# Design review: a nanobody against a thioredoxin domain-containing protein

The target was a thioredoxin domain-containing protein from Bacillota.

Target sequence: MTLFRKAIPAAALALAVTLSACSGGTGSEPTAVPSAAPTAEPTATPAAQESAGQTTGVLSTFTATDLDGNEVDQSILEGHKLTMVNVWGTFCGPCKQEMPDLAQLHEEYADQGVQIVGLVSDVLTQDGSLDESLVEDARTIAAESGVTYTNLLPSQDLYGILSQIYALPSTFFVDEHGVQVGTLYMGAKDKDGWAAVIDEMLEEVG

Starting nanobody, numbered sequentially rather than by an antibody scheme: QVQLQESGGGLVQAGGSLRLSCAASGSISSKVFMGWYRQAPGKQREFVAISNPDLILIAGSVKGRFTISRDNAKNTVYLQMNSLEPEDTAVYYCNVDLNFERYWGQGTQVTVSA

Backbone model:
């Protein structure tokens, strides 16, 4: 069976201009001013509140399991001004070639508030459940690449994202609220290439 | 840009049924997933069901009781909810993920009384 997935429209770009189109002008007087750190609440979730505008970031709320069997949700984004999400697959040669560099970048950019999170895309059976042998392959590949960052397995919450990925590897960035920063990057890069992109995204997120 | 509008919520006795509808405005490929999430008081929003022409996924907690269907000509997704229990009480949200954003409706309240 070929790796036949419904394609994401080729240009998954243009996400940066979302909701701001609030021309409805209403001046929205957001008295809100918070600011500093809306964090700390181990309770749920900061993400559960954005009903106005009717749009939330792609990772603003989700649940999944990682390669080690831990449950993960959007709280993994807290404390990181930028999260680089690397979508990869066990059969993807270019993915595996770049992963050692991503492992190094994860460590090198940690002090600047950047983390990398992987999302393994090709470990599902045809009925949508996890293929245990492919998950084991993914774990081995990550370990052999020196990766120490979290790798998510596909979950029902992540199908919307995965259905928009038609080439591997693909990489996108989110801020600490799970809102996309920049665009979708298709294809592998060398370490200097990714460093340049990360630096650019850090400037965009402020 | 997509706007989603749910309807069909309400109050129902345990064991009863409801059918939720969600119409999308704007252009959506038939291949994009549309679906339903729900949020009970004090809990995080949780997955209920999604569908496109190739795949239907339904949360284990409602499997066998809820059925999702879609009319692509009308850009409308439905959730048929049978054998409702009080723990199904929640606000139900229609969802579409597109262009790396999650689009939501305003939510429709479903309340199941004992």
């Amino acid at each position: 069976m070929t790796l036949f997935r419904k394609a994401i429209p080729a240009a998954a770009l243009a996400l940066a201009v979302t909701l701001s189109a609030c021309s409805g002008g209403t001046g929205s007087e957001p008295t809100a001013v918070p600011s500093a750190a809306p964090t700390a609440e181990p309770t749920a979730t900061p993400a559960a509140q954005e009903s106005a505008g009717q749009t939330t970031g792609v990772l603003s709320t989700f649940t999944a399991t990682d390669l080690d069997g831990n449950e993960v949700d959007q709280s993994i984004l807290e404390g990181h001004k930028l999260t680089m999400v690397n979508v990869w697959g066990t059969f993807c040669g270019p993915c595996k070639q770049e992963m050692p560099d991503l492992a190094q970048l994860h460590e090198e950019y940690a002090d600047q508030g950047v983390q990398i999170v992987g999302l393994v895309s090709d470990v599902l059976t045809q009925d949508g459940s996890l293929d245990e042998s492919l998950v084991e392959d993914a774990r081995t590949i990550a370990a052999e690449s020196g990766v120490t960052y979290t790798n998510l397995l596909p979950s029902q919450d992540l199908y919307g994202i995965l259905s928009q990925i038609y080439a591997l590897p693909s990489t996108f960035f989110v801020d600490e609220h799970g809102v996309q920063v920049g665009t979708l990057y298709m294809g592998a890069k060398d370490k200097d290439g990714w460093a340049a992109v990360i630096d650019e995204m850090l400037e965009e997120v402020g | 840009q997509v706007q989603l509008q749910e309807s069909g919520g309400g109050l129902v006795q345990a064991g009863g049924s409801l059918r939720l509808s969600c119409a999308a405005s704007g252009s959506i490929s038939s291949k994009v997933f549309m679906g339903w999430y729900r949020q009970a008081p004090g809990k995080q929003r949780e997955f209920v069901a999604i569908s496109n022409p190739d795949l239907i996924l339904i949360a284990g907690s409602v499997k066998g009781r809820f059925t999702i269907s879609r009319d692509n000509a009308k850009n409308t997704v439905y959730l048929q909810m049978n054998s409702l229990e009080p723990e199904d009480t929640a606000v139900y949200y229609c969802n579409v993920d597109l262009n790396f954003e999650r689009y939501w409706g305003q939510g429709t309240q479903v309340t199941v009384s004992a």

All structures and binding effects described here were computed, not measured.

## 1. L55Y/F100W/R102Y

Binder Leu55 touched target Tyr159, while Phe100 in CDR3 sat among target Val58, Gln164, Phe172, Gln180 and Leu184. Binder Arg102 hydrogen-bonded to the target backbone at Thr56 and Thr61. Predicted affinity fell sharply. No reliable pose emerged, possibly because the larger rings did not fit.

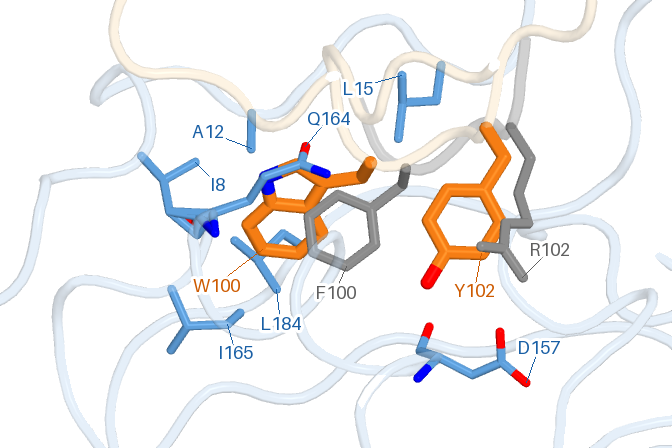
F100W and R102Y overlaid on the earlier pose, with old side chains gray, new ones orange and target residues, including Asp157, Gln164 and Leu184, blue. Throughout, dashed lines are the polar contacts of just the one model drawn; the text counts only contacts that most of the models share.

## 2. L57V/D97L/F100I

Binder Leu57 lay against target Gln156 and Tyr159, Asp97 against target Gly160, and Phe100 in the patch around target Phe172. The calculation strongly disfavored this design. Its placement was uncertain, so no individual change could be blamed.

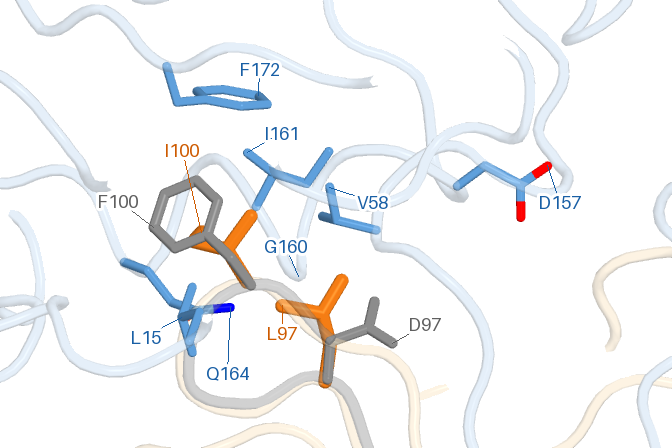
F100I and D97L on the earlier pose, near target Gly160, Gln164 and Phe172.

## 3. D97G/N99G/Y103L

In CDR3, Asp97 touched target Gly160, the Asn99 backbone hydrogen-bonded to target Gln164, and Tyr103 grazed target Gln54 and Thr55. The changes were predicted to diminish binding greatly. The nanobody found no convincing position, perhaps because two glycines loosened the loop.

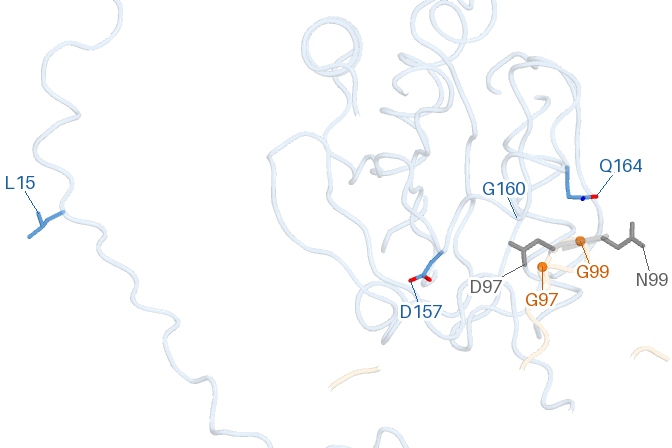
N99G and D97G beside target Asp157, Gly160 and Gln164.

## 4. D97V/N99D/E101V

Binder Asp97 and Asn99 met the target helix at Gly160 and Gln164, and binder Glu101 rested on target Thr55. The modelled interaction got stronger, and this became the working design.

The replacements kept those contacts, and the Val97 backbone added a hydrogen bond to target Gln164. In the shifted pose, binder Arg102 bonded to the target backbone at Val58 and Asp157 instead of Thr61. Binder Tyr103 settled onto target Thr55, while binder Gln44 lost its bond to target Gln74. Valine may have suited these packing sites because it is easier to bury than a carboxylate, although no change was tested alone.

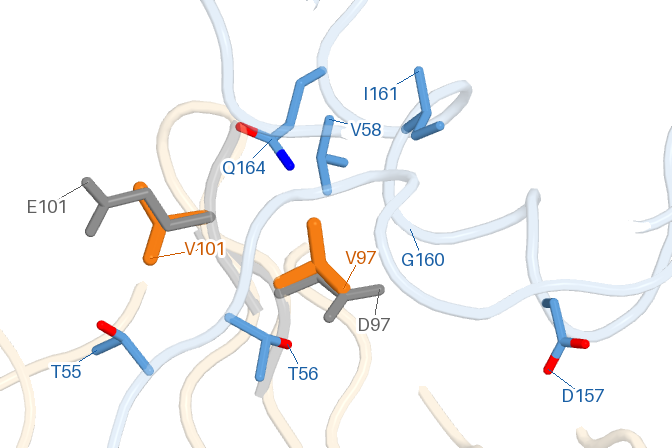
E101V and D97V with target Thr55, Gly160 and Gln164.

## 5. F33Y/L57R/V97I

Binder Phe33 and Leu57 both touched target Tyr159, with Phe33 also reaching target Ser163, and Val97 covered target Gly160. Predicted affinity fell relative to design 4.

The pose moved, but Tyr33 and Ile97 kept their predecessors' contacts. Arg57 even added packing against target Gly128 and a bond to the backbone of target Gln126. The contacts did not explain the decline.

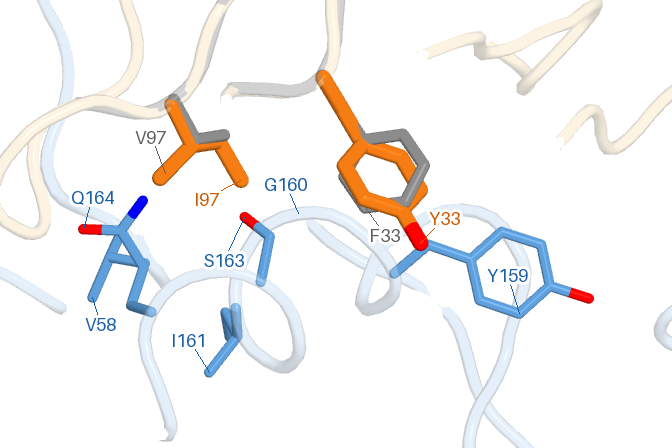
V97I and F33Y near target Tyr159, Gly160 and Ser163, with the old binder overlaid on the new pose.

## 6. V97Y/F100L/R102Q

Binder Val97 faced target Gly160, Phe100 filled the patch at target Phe172, and Arg102 bridged the target backbone at Val58 and Asp157. This combination was predicted to destabilize the complex severely, and it yielded no dependable pose. Tyrosine may have crowded the helix, or glutamine may have been too short to bridge.

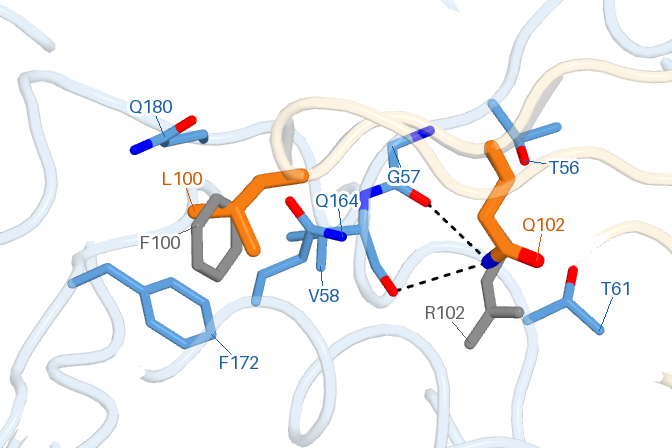
F100L and R102Q among target Thr56, Val58 and Phe172.

## 7. V97P/D99P/Y103D

Binder Val97 and Asp99 both bonded to target Gln164 through their backbones, and Tyr103 leaned on target Thr55. The modelled interaction became far weaker, with no trustworthy arrangement. Proline lacks an amide hydrogen and restricts the backbone, so it may have disrupted the loop's fit.

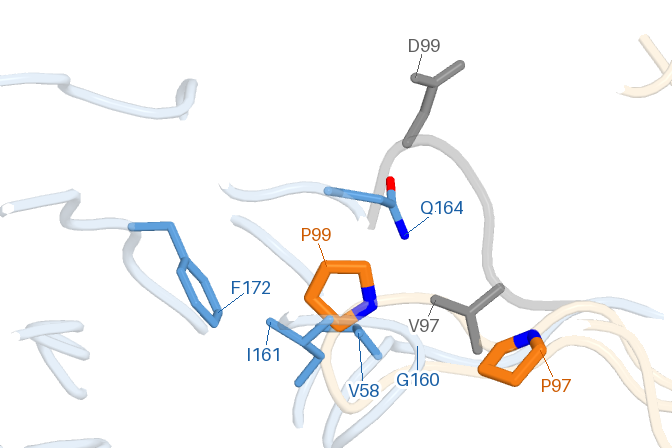
V97P and D99P on the earlier pose, beside target Gly160 and Gln164.

## 8. D99L/F100I/R102Y

Binder Asp99 and Phe100 made backbone bonds to target Gln164, while Phe100 and Arg102 both touched target Val58. Predicted affinity dropped steeply, and the binding geometry was unresolved. Losing arginine's hydrogen bonds was a plausible cause, but position 100 had changed too, as in designs 1 and 6.

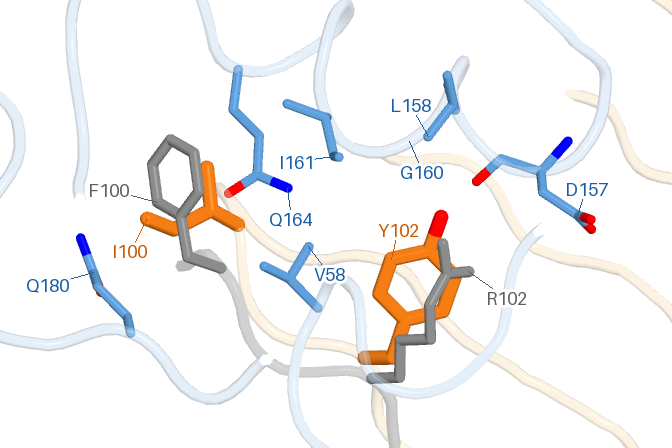
F100I and R102Y on the earlier pose, near target Val58, Asp157 and Gln164.

## 9. V32S/L55R/V101G

Binder Val32 had no steady partner, Leu55 touched target Tyr159, and Val101 touched target Thr55. The design was heavily disfavored by the calculation and could not be placed reliably. Removing three hydrophobic side chains may have cost both interface packing and loop support.

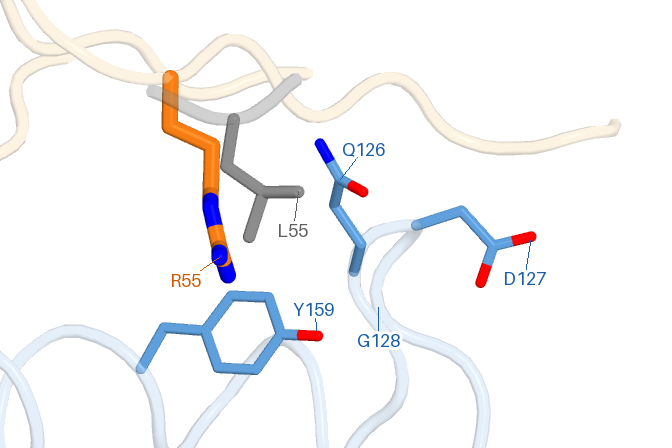
L55R beside target Gln126, Asp127, Gly128 and Tyr159.

## 10. S29E/D99S/F100L

Binder Ser29 in CDR1 made no lasting contact, the Asp99 backbone bonded to target Gln164, and Phe100 occupied the patch around target Phe172. Predicted affinity rose, and this replaced design 4 as the working design.

The pose shifted, and Glu29 gained a hydrogen bond to target Tyr166. Ser99 kept its backbone bond, while Leu100 lost its own but retained all of phenylalanine's packing partners. The new bond or the removal of charge at 99 may have helped. Leucine was evidently tolerated here, suggesting that design 6 had suffered from its other changes.

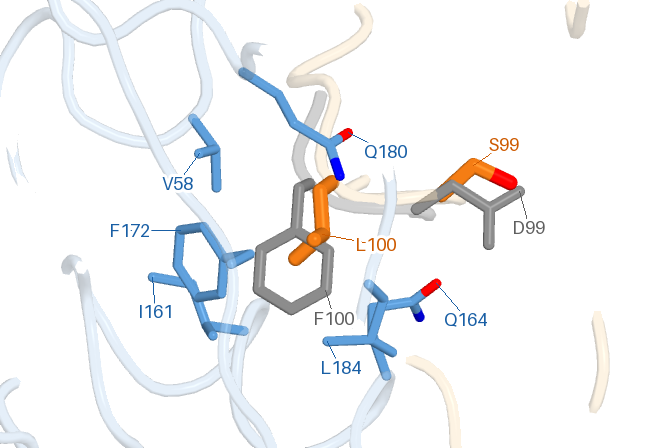
F100L and D99S near target Val58, Gln164 and Phe172, with the old binder overlaid on the new pose.

## 11. L98Y/V101S/Y103R

Binder Leu98 only brushed target Gln164, whereas Val101 and Tyr103 rested on target Thr55. Against design 10, the changes were predicted to diminish binding substantially.

Tyr98 remained marginal, and Ser101 and Arg103 scarcely reached the target. As the pose moved, binder Leu100 lost target Val58 and binder Trp104 lost target Thr55. The polar replacements probably packed less well along this target strand.

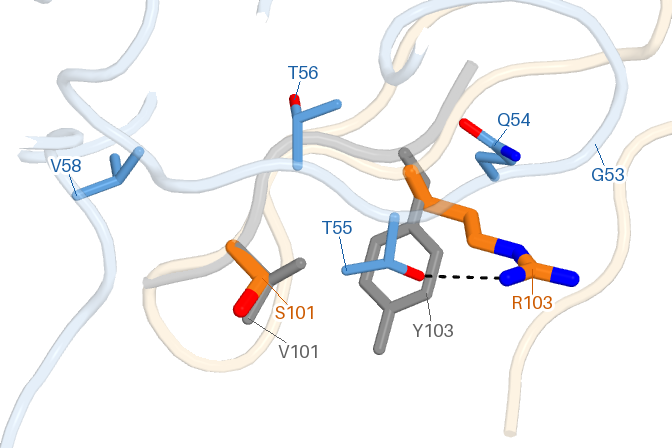
V101S and Y103R along target Gln54, Thr55 and Thr56.

## 12. E29M/F33I/S99K

Binder Glu29 bonded to target Tyr166, Phe33 touched target Tyr159, and the Ser99 backbone bonded to target Gln164. The modelled interaction weakened greatly.

Met29 had no stable partner in the shifted pose, and binder Leu100 lost target Leu184. Ile33 touched target Tyr159 and Ser163, and Lys99 kept the backbone bond. The missing glutamate bond may have mattered, as may the long cationic side chain at 99.

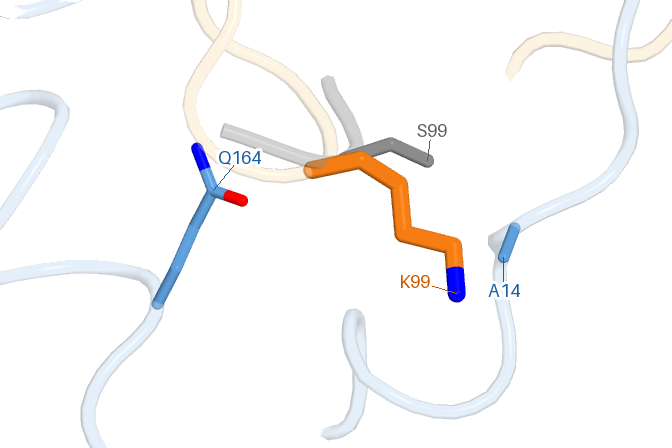
S99K near target Ala14 and Gln164, with the old binder overlaid on the new pose.

## 13. I50V/L98F/Y103K

Binder Ile50 met target Tyr159, Leu98 grazed target Gln164, and Tyr103 lay on target Thr55. A large fall in predicted affinity followed.

The pose shifted, Val50 lost steady contact, Phe98 gained nothing, and Lys103 only skimmed the target strand. Binder Leu100 again lost target Val58. Thinner packing at several sites was the likely cause.

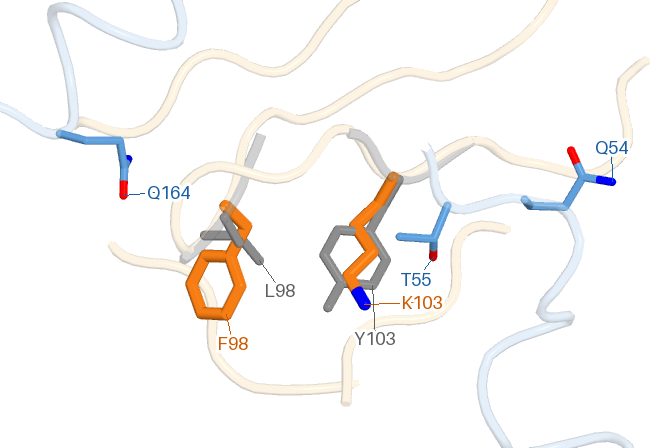
Y103K and L98F near target Gln54, Thr55 and Gln164, with the old binder overlaid on the new pose.

## 14. V32Q/I50Y/V97H

Binder Val32 lightly touched target Ser163 and Gln164, while Ile50 and Val97 sat against target Tyr159 and Gly160, respectively. The calculation disfavored these changes by a wide margin and gave no credible pose. Rings at 50 and 97 may have been too bulky against the helix.

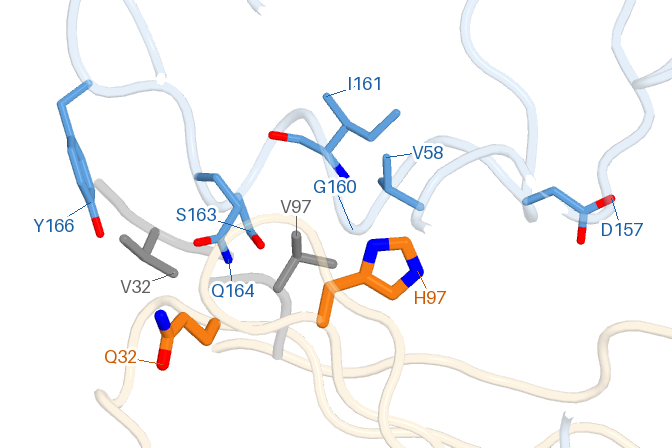
V97H and V32Q beside target Gly160, Ser163 and Gln164.

## 15. K31G/D54E/V97Y

Binder Lys31 bonded to the backbone of target Ser163 and lay against target Tyr166. Binder Asp54 hardly reached target Gln126, and Val97 covered target Gly160. The set was predicted to destabilize the complex markedly. The pose was undetermined, as with every ring tried at 97, although losing lysine's contacts could also have contributed.

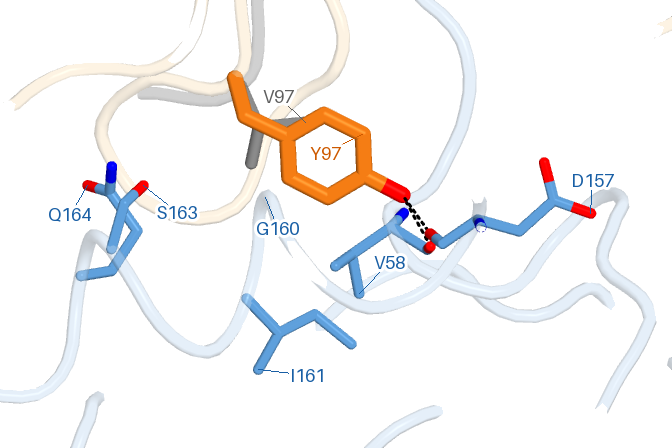
V97Y with target Asp157, Gly160 and Gln164.

## 16. K31L/S99R/L100F

Binder Lys31 engaged target Ser163 and Tyr166, Ser99 bonded to target Gln164, and Leu100 sat in the patch at target Phe172. Predicted affinity fell far below that of the working design.

Leu31 made no steady contact, and binder Leu55 lost target Tyr159 as the pose moved. Arg99 and Phe100 both made backbone bonds to target Gln164. Because phenylalanine had served in design 4, the changes at 31 and 99 seemed the likelier causes.

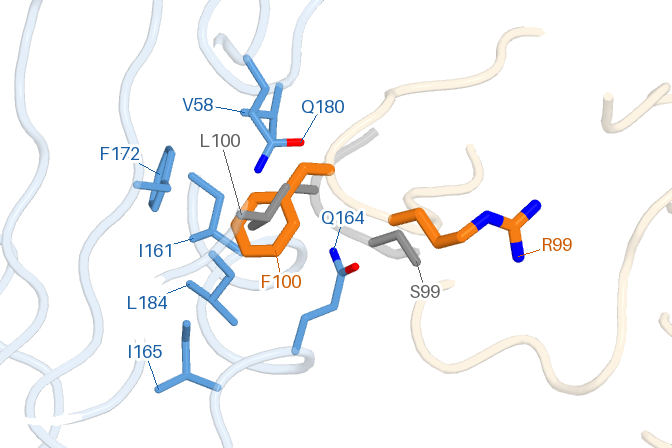
L100F and S99R among target Val58, Gln164, Phe172 and Leu184.

## The resulting design and the target's preferences

Design 10 was the best overall, carrying S29E/D97V/N99S/F100L/E101V. Its predicted binding was far stronger than the starting nanobody's, with moderate confidence in the modelled interface.

Final sequence: QVQLQESGGGLVQAGGSLRLSCAASGSIESKVFMGWYRQAPGKQREFVAISNPDLILIAGSVKGRFTISRDNAKNTVYLQMNSLEPEDTAVYYCNVVLSLVRYWGQGTQVTVSA

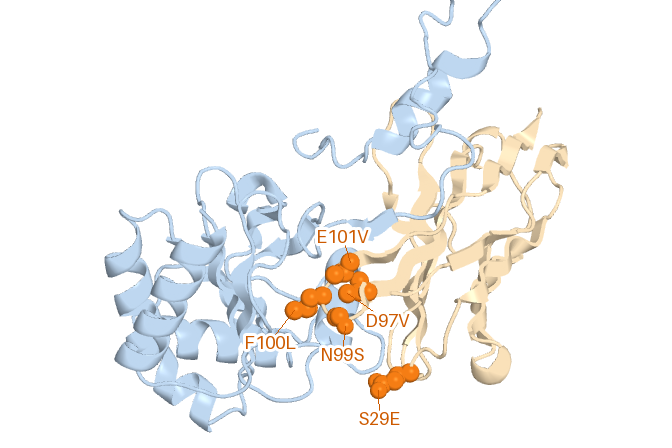
The whole final complex, with the target pale blue, the binder pale orange and side chains that differ from the start as orange spheres.

Changes always came in threes, so preferences at single positions remained inferences. The predictions favored a CDR3 that joined the target's Gln54–Thr56 strand to its Gln156–Gln164 helix. On the binder, that meant compact Val97 against target Gly160, a small polar residue at 99, and leucine or phenylalanine at 100 in the largely hydrophobic patch around target Phe172. Binder Val101 and Tyr103 covered target Thr55, while Arg102 and Trp104 paired with the strand's backbone.

Outside CDR3, the predictions favored hydrophobic binder residues at 33, 50, 55 and 57 around target Tyr159, and hydrogen-bonding Glu29 and Lys31 near target Tyr166. They disfavored designs with rings at 97, glycine or proline introduced into CDR3, long cationic residues at 99, charged residues at 103, or a replacement for Lys31 or Arg102.